# Mutating a nanobody against 5-carboxymethyl-2-hydroxymuconate isomerase

The target was 5-carboxymethyl-2-hydroxymuconate isomerase from Pseudoalteromonas.

Target sequence: MPHIIIEHSPTLQIDASELLSSVHQSVIDSTLFDITTIKTRLIEYQACLLGDGKKDFVHVQIHLLEGRTQAQKQILSELVLARLQHVLSDSVSLSVHPYDLDPTIYRKN

Starting nanobody, numbered sequentially along the chain: QLQLVESGGGLVQAGGSMRLSCAASRNSQIYAMGWHRQAPGKQRELVAKIVLNHPSYADSVKGRFTISRDNTKNTVYLQMNSLKVEDTAVYYCAAKVQGEGDDYWGQGTQVTVSS

Structure prediction before any mutation:
Amino acid sequence: MPHIIIEHSPTLQIDASELLSSVHQSVIDSTLFDITTIKTRLIEYQACLLGDGKKDFVHVQIHLLEGRTQAQKQILSELVLARLQHVLSDSVSLSVHPYDLDPTIYRKN
Amino acid sequence: QLQLVESGGGLVQAGGSMRLSCAASRNSQIYAMGWHRQAPGKQRELVAKIVLNHPSYADSVKGRFTISRDNTKNTVYLQMNSLKVEDTAVYYCAAKVQGEGDDYWGQGTQVTVSS
């Protein structure tokens, strides 16, 4: 059960559906999750300012139920990052981070 | 404890091809392998990597270089085509091991592209 939040700059040069499907597929390829439970979405920010002077960023937050090991989360982050590097220019600032959710307070239908 | 040994470097003319190899000394839990390069006076940069058989490439080499991995030999390859003078660098093999925070690095192999 992961919620995947793709955050990106307003000037990013990529088709939104391509970015969305690329990240979604990389999470599938991790084999950590039931494919039917993966929920992926995009947030385009109105403006951004990056400290290194780059124009564009993509940051991926992965919210997953607690229980995966640090090694599993490391591999997940690296796999998603590798996919972003595959579809995006080196000029884009990229980062990925997973976050554990407490299963005792998480609720869904 | 993991050792990475690069081979295949040398001198090549611009427009030529070269294949680099990197063999890992053991078969344990390597989930990613890749190539970095460092030209004189420049920072080391990622060239290509393969994570669970999913390759990615730096912009400067897309369409010219191909990374592949032989998991049975724990070996990664870099096929370099249409070489340019700016590809001249020391090429380093790198590997990531499951559960370990630090990367493993080879000693590097020189690639020199002459015009």

Every structure and outcome here came from prediction rather than measurement.

## Tyr57Glu

Tyr57Glu, in CDR2, was a non-event for predicted binding, so the starting design remained the parent. Tyrosine only grazed the target's Gln85 and Asp90, and glutamate only grazed Gln85 and His86, suggesting a peripheral position. Elsewhere, binder Lys62 gained hydrogen bonds to the target's backbone, while binder Tyr31 and Glu100 lost their contacts with target Gln74.

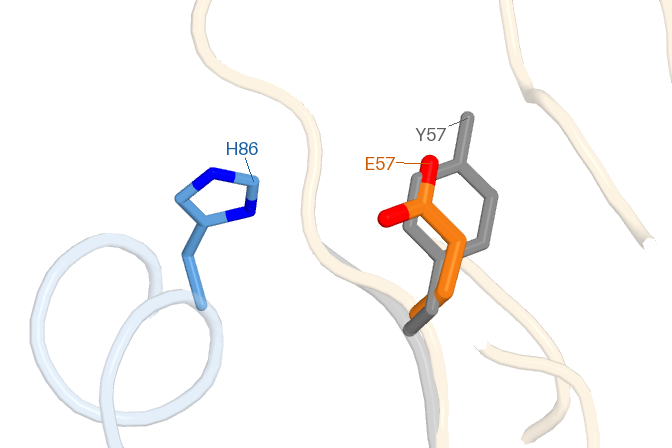
Tyr57Glu, with the old side chain in gray, the new one in orange and target His86 in blue. Here and below, any dashes link polar atoms that lie close in one sampled model; only those that persist from model to model count as bonds in the text.

## His54Lys

With His54Lys in CDR2, the nanobody was predicted to bind far less strongly, and the parent was kept. Histidine had rested against the target's Asp29 and Leu79, but the mutant could not be placed reliably. Although lysine could in principle pair with the aspartate, a flexible, charged chain may have been a poor substitute for a flat ring.

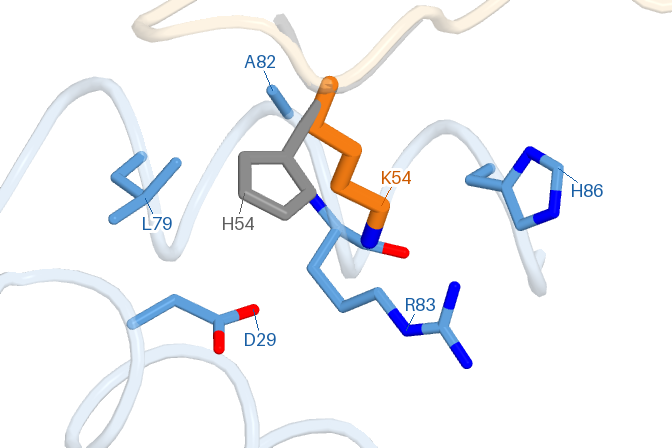
His54Lys laid onto the parent's pose, with target Asp29, Leu79, Ala82, Arg83 and His86.

## Leu52Asn

Next came Leu52Asn, also in CDR2. Predicted affinity worsened sharply, and the mutation was dropped. Leucine had covered Ile75 and Leu79, a hydrophobic patch on the target's helical surface. The mutant had no dependable pose, plausibly because a polar amide gives up water at such a patch without finding new hydrogen-bond partners.

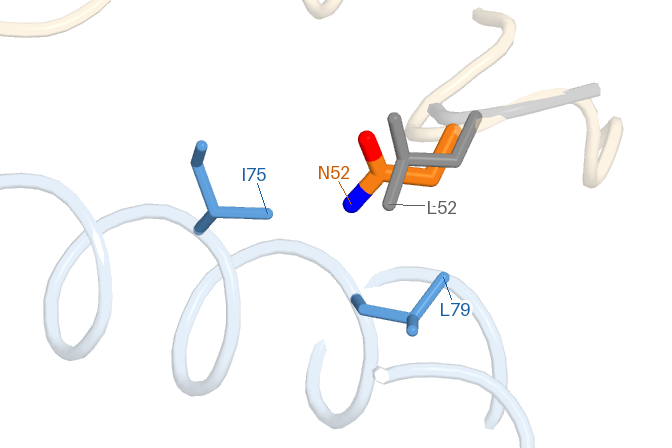
Leu52Asn laid onto the parent's pose, with target Ile75 and Leu79.

## Leu52Met

Under Leu52Met, the modelled interface became neither stronger nor weaker, and leucine stayed. Methionine met the same target residues, Ile75 and Leu79, although binder Tyr31 lost its contact with target Gln74. Taken with the asparagine mutant, this suggested that hydrophobic character mattered more here than exact shape.

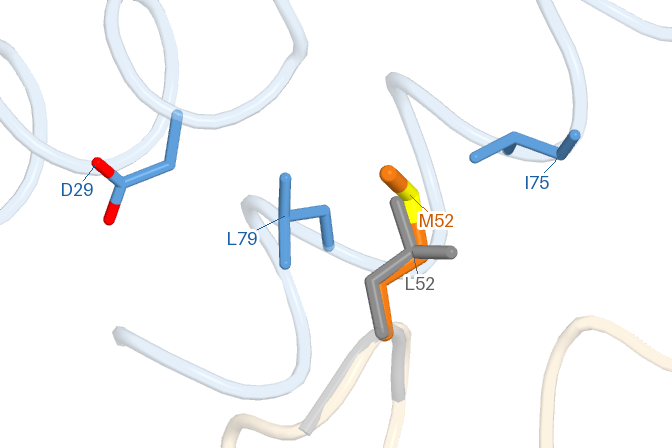
Leu52Met with target Asp29, Ile75 and Leu79.

## Val51Lys

When Val51Lys was tried in CDR2, binding dropped steeply, per the model, and the parent stood. Valine had nestled among the target's Glu78, Leu79 and Ala82, whereas the mutant found no convincing placement. A long, charged side chain probably could not fit this space, even with a glutamate nearby.

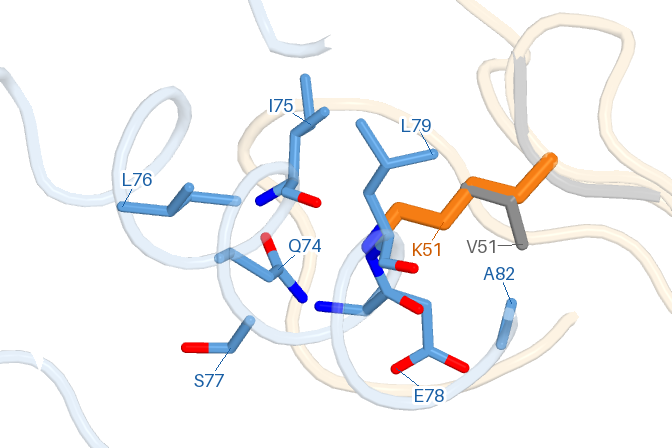
Val51Lys laid onto the parent's pose, with target residues including Ile75, Glu78, Leu79 and Ala82.

## Lys49Thr

Lys49Thr, in CDR2, gave a poorer predicted binder than the parent and was set aside. Lysine had formed a salt bridge with target Glu78, lain against Ala82 and donated a hydrogen bond to Gln85. The mutant's pose was uncertain, but short, neutral threonine presumably lacked the reach and charge to do the same.

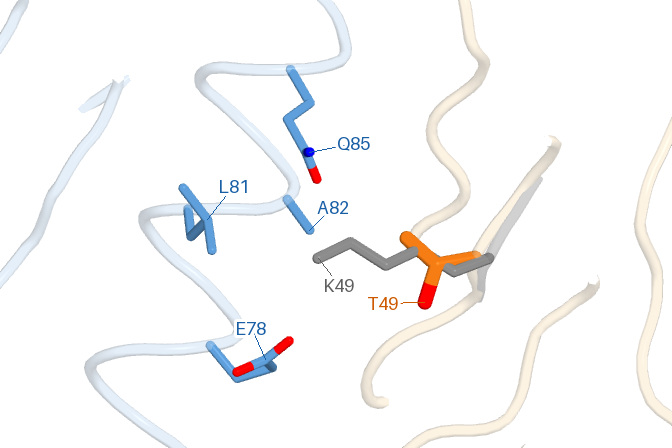
Lys49Thr with target Glu78, Leu81, Ala82 and Gln85.

## Tyr31Ser

Tyr31Ser, in CDR1, amounted to a large loss for predicted binding and was not kept. Tyrosine had stretched across the target's Gln74, Ile75 and Glu78, and no trustworthy pose emerged with serine. Serine retained a hydroxyl but no ring, so the missing packing surface was the likely cause.

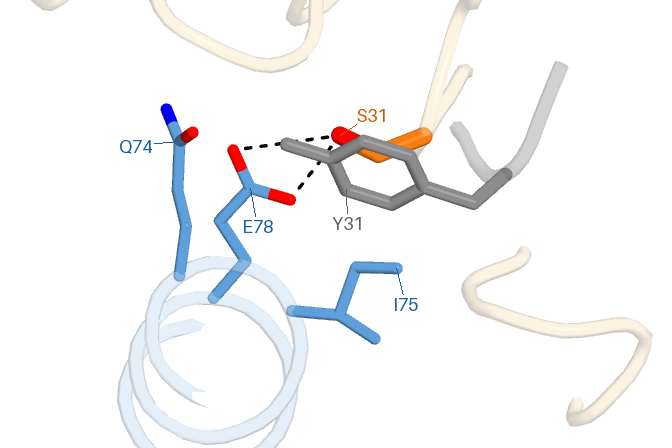
Tyr31Ser with target Gln74, Ile75 and Glu78.

## Ser56Val

With Ser56Val in CDR2, the nanobody was expected to bind much more strongly, and this mutant became the parent. Serine had touched the target's Ala82, Gln85 and His86. Valine kept only Ala82 and Gln85, and binder Lys96 lost its salt bridge to target Glu78. The gain may therefore have come from better-matched contact, with valine's methyl groups suiting the nonpolar alanine more than a hydroxyl did.

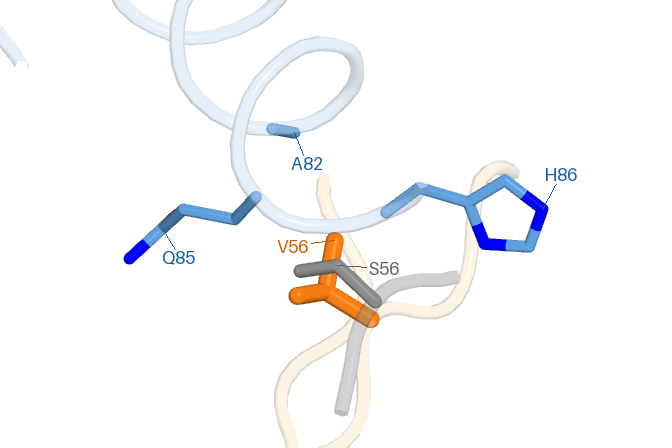
Ser56Val with target Ala82, Gln85 and His86.

## Lys96Tyr and Glu100Gln

Lys96Tyr and Glu100Gln were made together in CDR3. Computed affinity worsened greatly, and neither was carried forward. In the parent, Lys96 had leaned on target Glu78, and Glu100 had made a backbone hydrogen bond to target Gln74. The mutant could not be positioned with confidence. Removing a positive charge beside Glu78 may have hurt, but the two effects could not be separated.

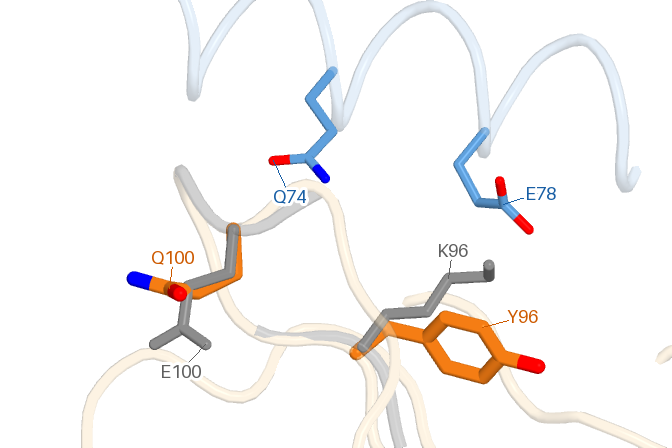
Lys96Tyr and Glu100Gln with target Gln74 and Glu78.

## His54Phe

Under His54Phe, the predicted interface became much stronger, and the mutant took over as parent. Whereas histidine had contacted the target's Asp29 and Leu79, phenylalanine settled against Ala82, Arg83 and His86. An alanine methyl, an arginine's carbon chain and a histidine ring can all support a neutral aromatic group, which may explain why phenylalanine suited this site and lysine had not.

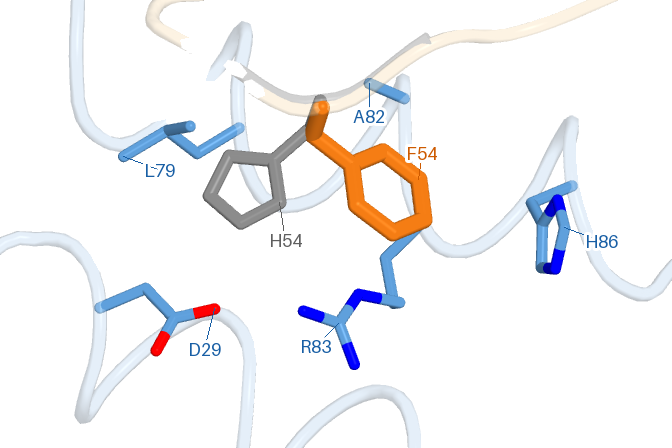
His54Phe with target Asp29, Leu79, Ala82, Arg83 and His86.

## Gly99Leu and Gly101Pro

When Gly99Leu and Gly101Pro were tried in CDR3, modelled binding fell sharply, and both glycines stayed. Leu99 preserved glycine's backbone hydrogen bond to target Gln74 and added packing against Gln70 and Ala71. Pro101, however, lacked glycine's faint contact with Gln74, and binder Glu100 lost its backbone hydrogen bond to that residue. Glycine permits unusual backbone angles, so either mutation might have strained the loop.

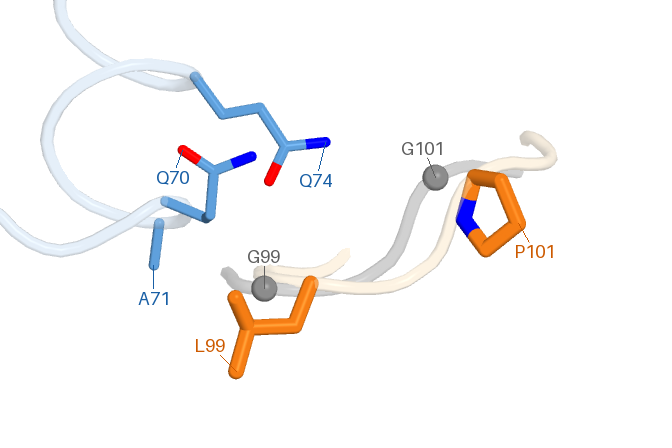
Gly99Leu and Gly101Pro with target Gln70, Ala71 and Gln74.

## Val51Leu

Val51Leu yielded a far poorer predicted binder than the parent and was discarded. Leucine still reached the target's Glu78 and Leu79 but lost valine's contact with Ala82. As with lysine, the longer side chain seemed a poor fit, implying that this position needed compactness as well as hydrophobicity.

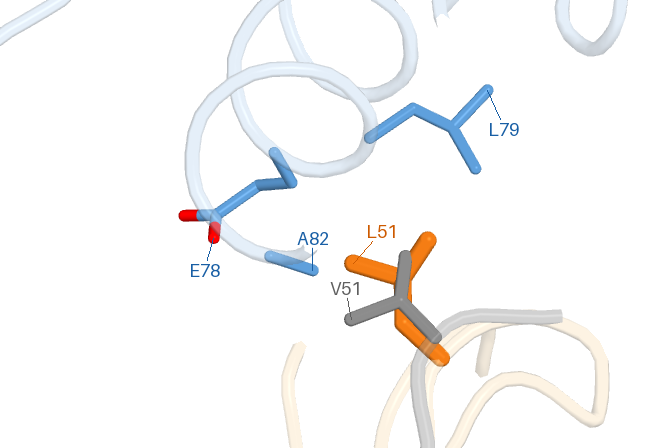
Val51Leu with target Glu78, Leu79 and Ala82.

## Phe54Arg

Phe54Arg was a major loss for computed binding, so phenylalanine remained. Arginine exchanged the ring's packing against target Ala82, Arg83 and His86 for a salt bridge with Asp29, while bringing its positive charge near that of Arg83. Binder Lys49 also slipped off target Ala82. The salt bridge apparently could not offset the repulsion and lost packing, consistent with the earlier lysine mutant at position 54.

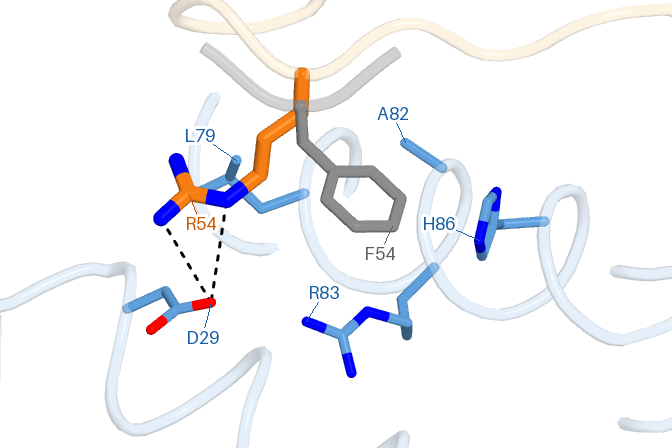
Phe54Arg with target Asp29, Leu79, Ala82, Arg83 and His86.

## Gly101Pro

With Gly101Pro alone, the nanobody was predicted to bind about as strongly, and the parent was unchanged. Both glycine and proline merely brushed target Gln74. This pointed to Gly99Leu, alone or in combination with the proline, as the source of the earlier double mutant's decline.

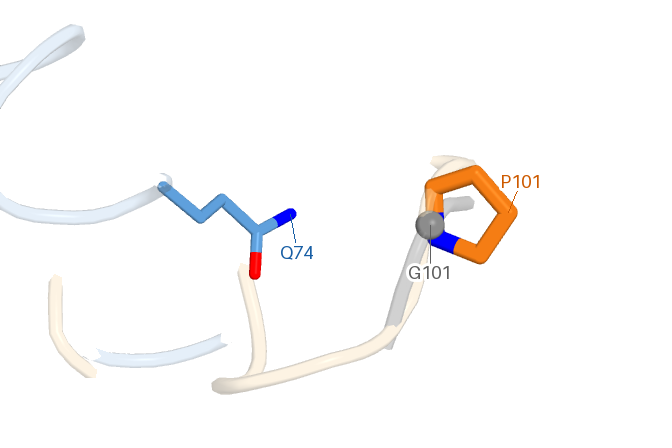
Gly101Pro with target Gln74.

## Gln98Ile

The next mutant carried Gln98Ile in CDR3. Predicted affinity worsened by a wide margin, and the parent was retained. Both side chains lay against target Ile75, so the contacts did not explain the result. Isoleucine's branching close to the backbone might have been awkward for this loop.

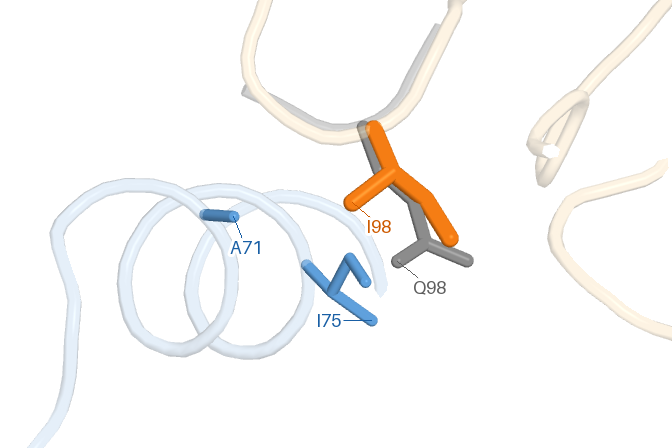
Gln98Ile with target Ala71 and Ile75.

## Ala32Tyr and Gln98Leu

Under Ala32Tyr in CDR1 and Gln98Leu in CDR3, the modelled interface became weaker, and the pair was dropped. Ala32 had made no consistent target contact, and Tyr32 only skimmed target Glu78. Leu98 kept glutamine's contact with target Ile75 and added Ala71. These contacts offered no clear reason for the decline, and neither mutation was tested alone.

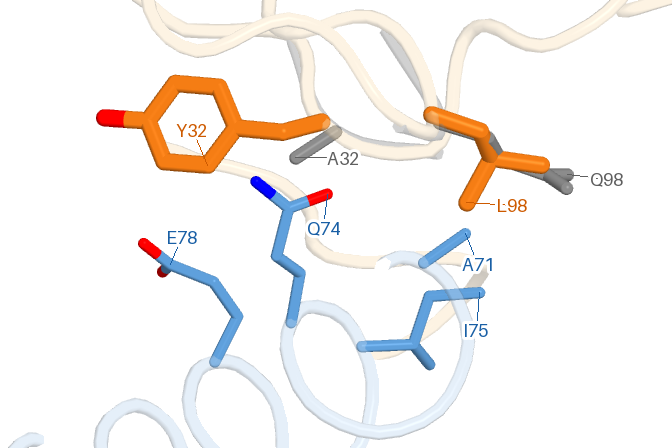
Ala32Tyr and Gln98Leu with target Ala71, Gln74, Ile75 and Glu78.

## Tyr31Phe and Gln98Pro

When Tyr31Phe and Gln98Pro were tried together, binding rose, per the model, and both passed into the parent. Tyr31 had by then been contacting only Ile75 and Glu78 on the target, while Phe31 also reached Gln74. Pro98 sat against target Ile75, as glutamine had. The ring may have seated better without its hydroxyl, or proline may have steadied CDR3, but the credit belonged to the pair.

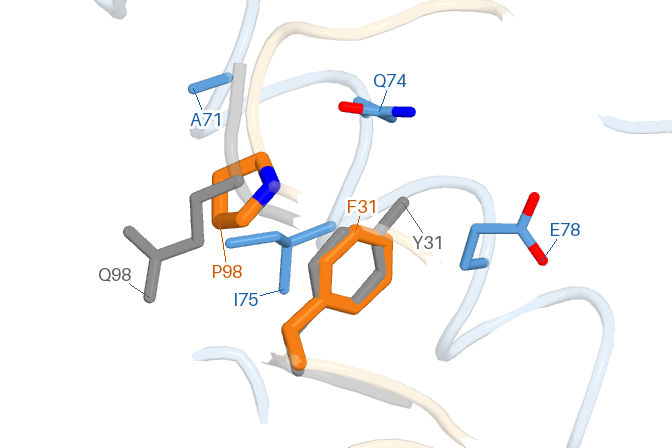
Tyr31Phe and Gln98Pro with target Ala71, Gln74, Ile75 and Glu78.

## Phe31Tyr and Val56Leu

Phe31Tyr with Val56Leu made a much poorer predicted binder than the parent, and neither was kept. Residue 31 still met the target's Gln74, Ile75 and Glu78, and residue 56 still met Ala82 and Gln85. However, binder Lys49 lost contact with target Ala82, and framework Asp59 lost its hydrogen bond to target Ser89. The bulkier leucine may have nudged these neighbours away, although the restored tyrosine could also have contributed.

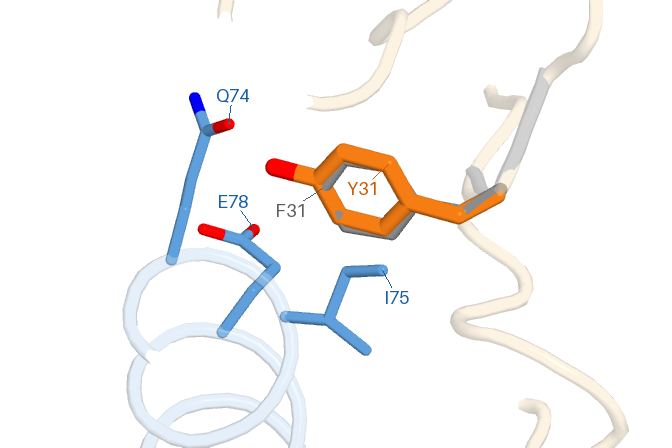
Phe31Tyr with target Gln74, Ile75 and Glu78.

## The design with Tyr31Phe, His54Phe, Ser56Val and Gln98Pro

The best design carried these four mutations and was predicted, with a confidently modelled interface, to bind far better than the starting nanobody.

Final sequence: QLQLVESGGGLVQAGGSMRLSCAASRNSQIFAMGWHRQAPGKQRELVAKIVLNFPVYADSVKGRFTISRDNTKNTVYLQMNSLKVEDTAVYYCAAKVPGEGDDYWGQGTQVTVSS

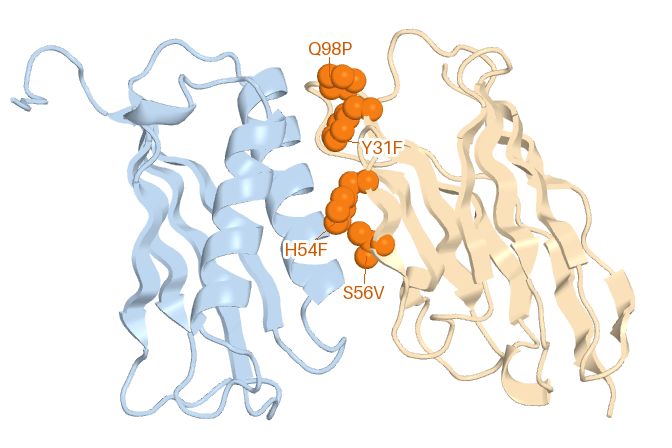
The whole final complex, with the target in pale blue, the binder in pale orange and the side chains that differ from the start as orange spheres.

## What this target wants from a binder

The predictions favored closely fitted nonpolar side chains along the target's helical surface from Gln74 to His86. CDR2 supplied most of them: compact valines at 51 and 56 around target Ala82, leucine or methionine at 52 over Ile75 and Leu79, and phenylalanine at 54 against Ala82, Arg83 and His86. Near target Gln74 and Ile75, the predictions preferred an aromatic ring at binder position 31, with Phe31 and Pro98 the best pairing tried.

Polar contacts bordered this core. In the final model, binder Lys49 hydrogen-bonded to target Gln85, binder Lys96 formed a salt bridge with target Glu78, and the binder's Gly99 and Glu100 made backbone hydrogen bonds to target Gln74. Framework Asp59, which was never varied, engaged the target's loop at Ser89 and Asp90. Binder positions 57 and 101 tolerated the single mutations tried.

The predictions argued against positive charge at binder positions 51 and 54, small polar residues at 31, 49 and 52, and indiscriminate hydrophobic bulk. Leucine at 51 and isoleucine at 98 were each costly, and leucines at 56, 98 and 99 appeared only in double mutants that fared worse. On this surface, a side chain's fit seemed to matter more than how many neighbours it touched.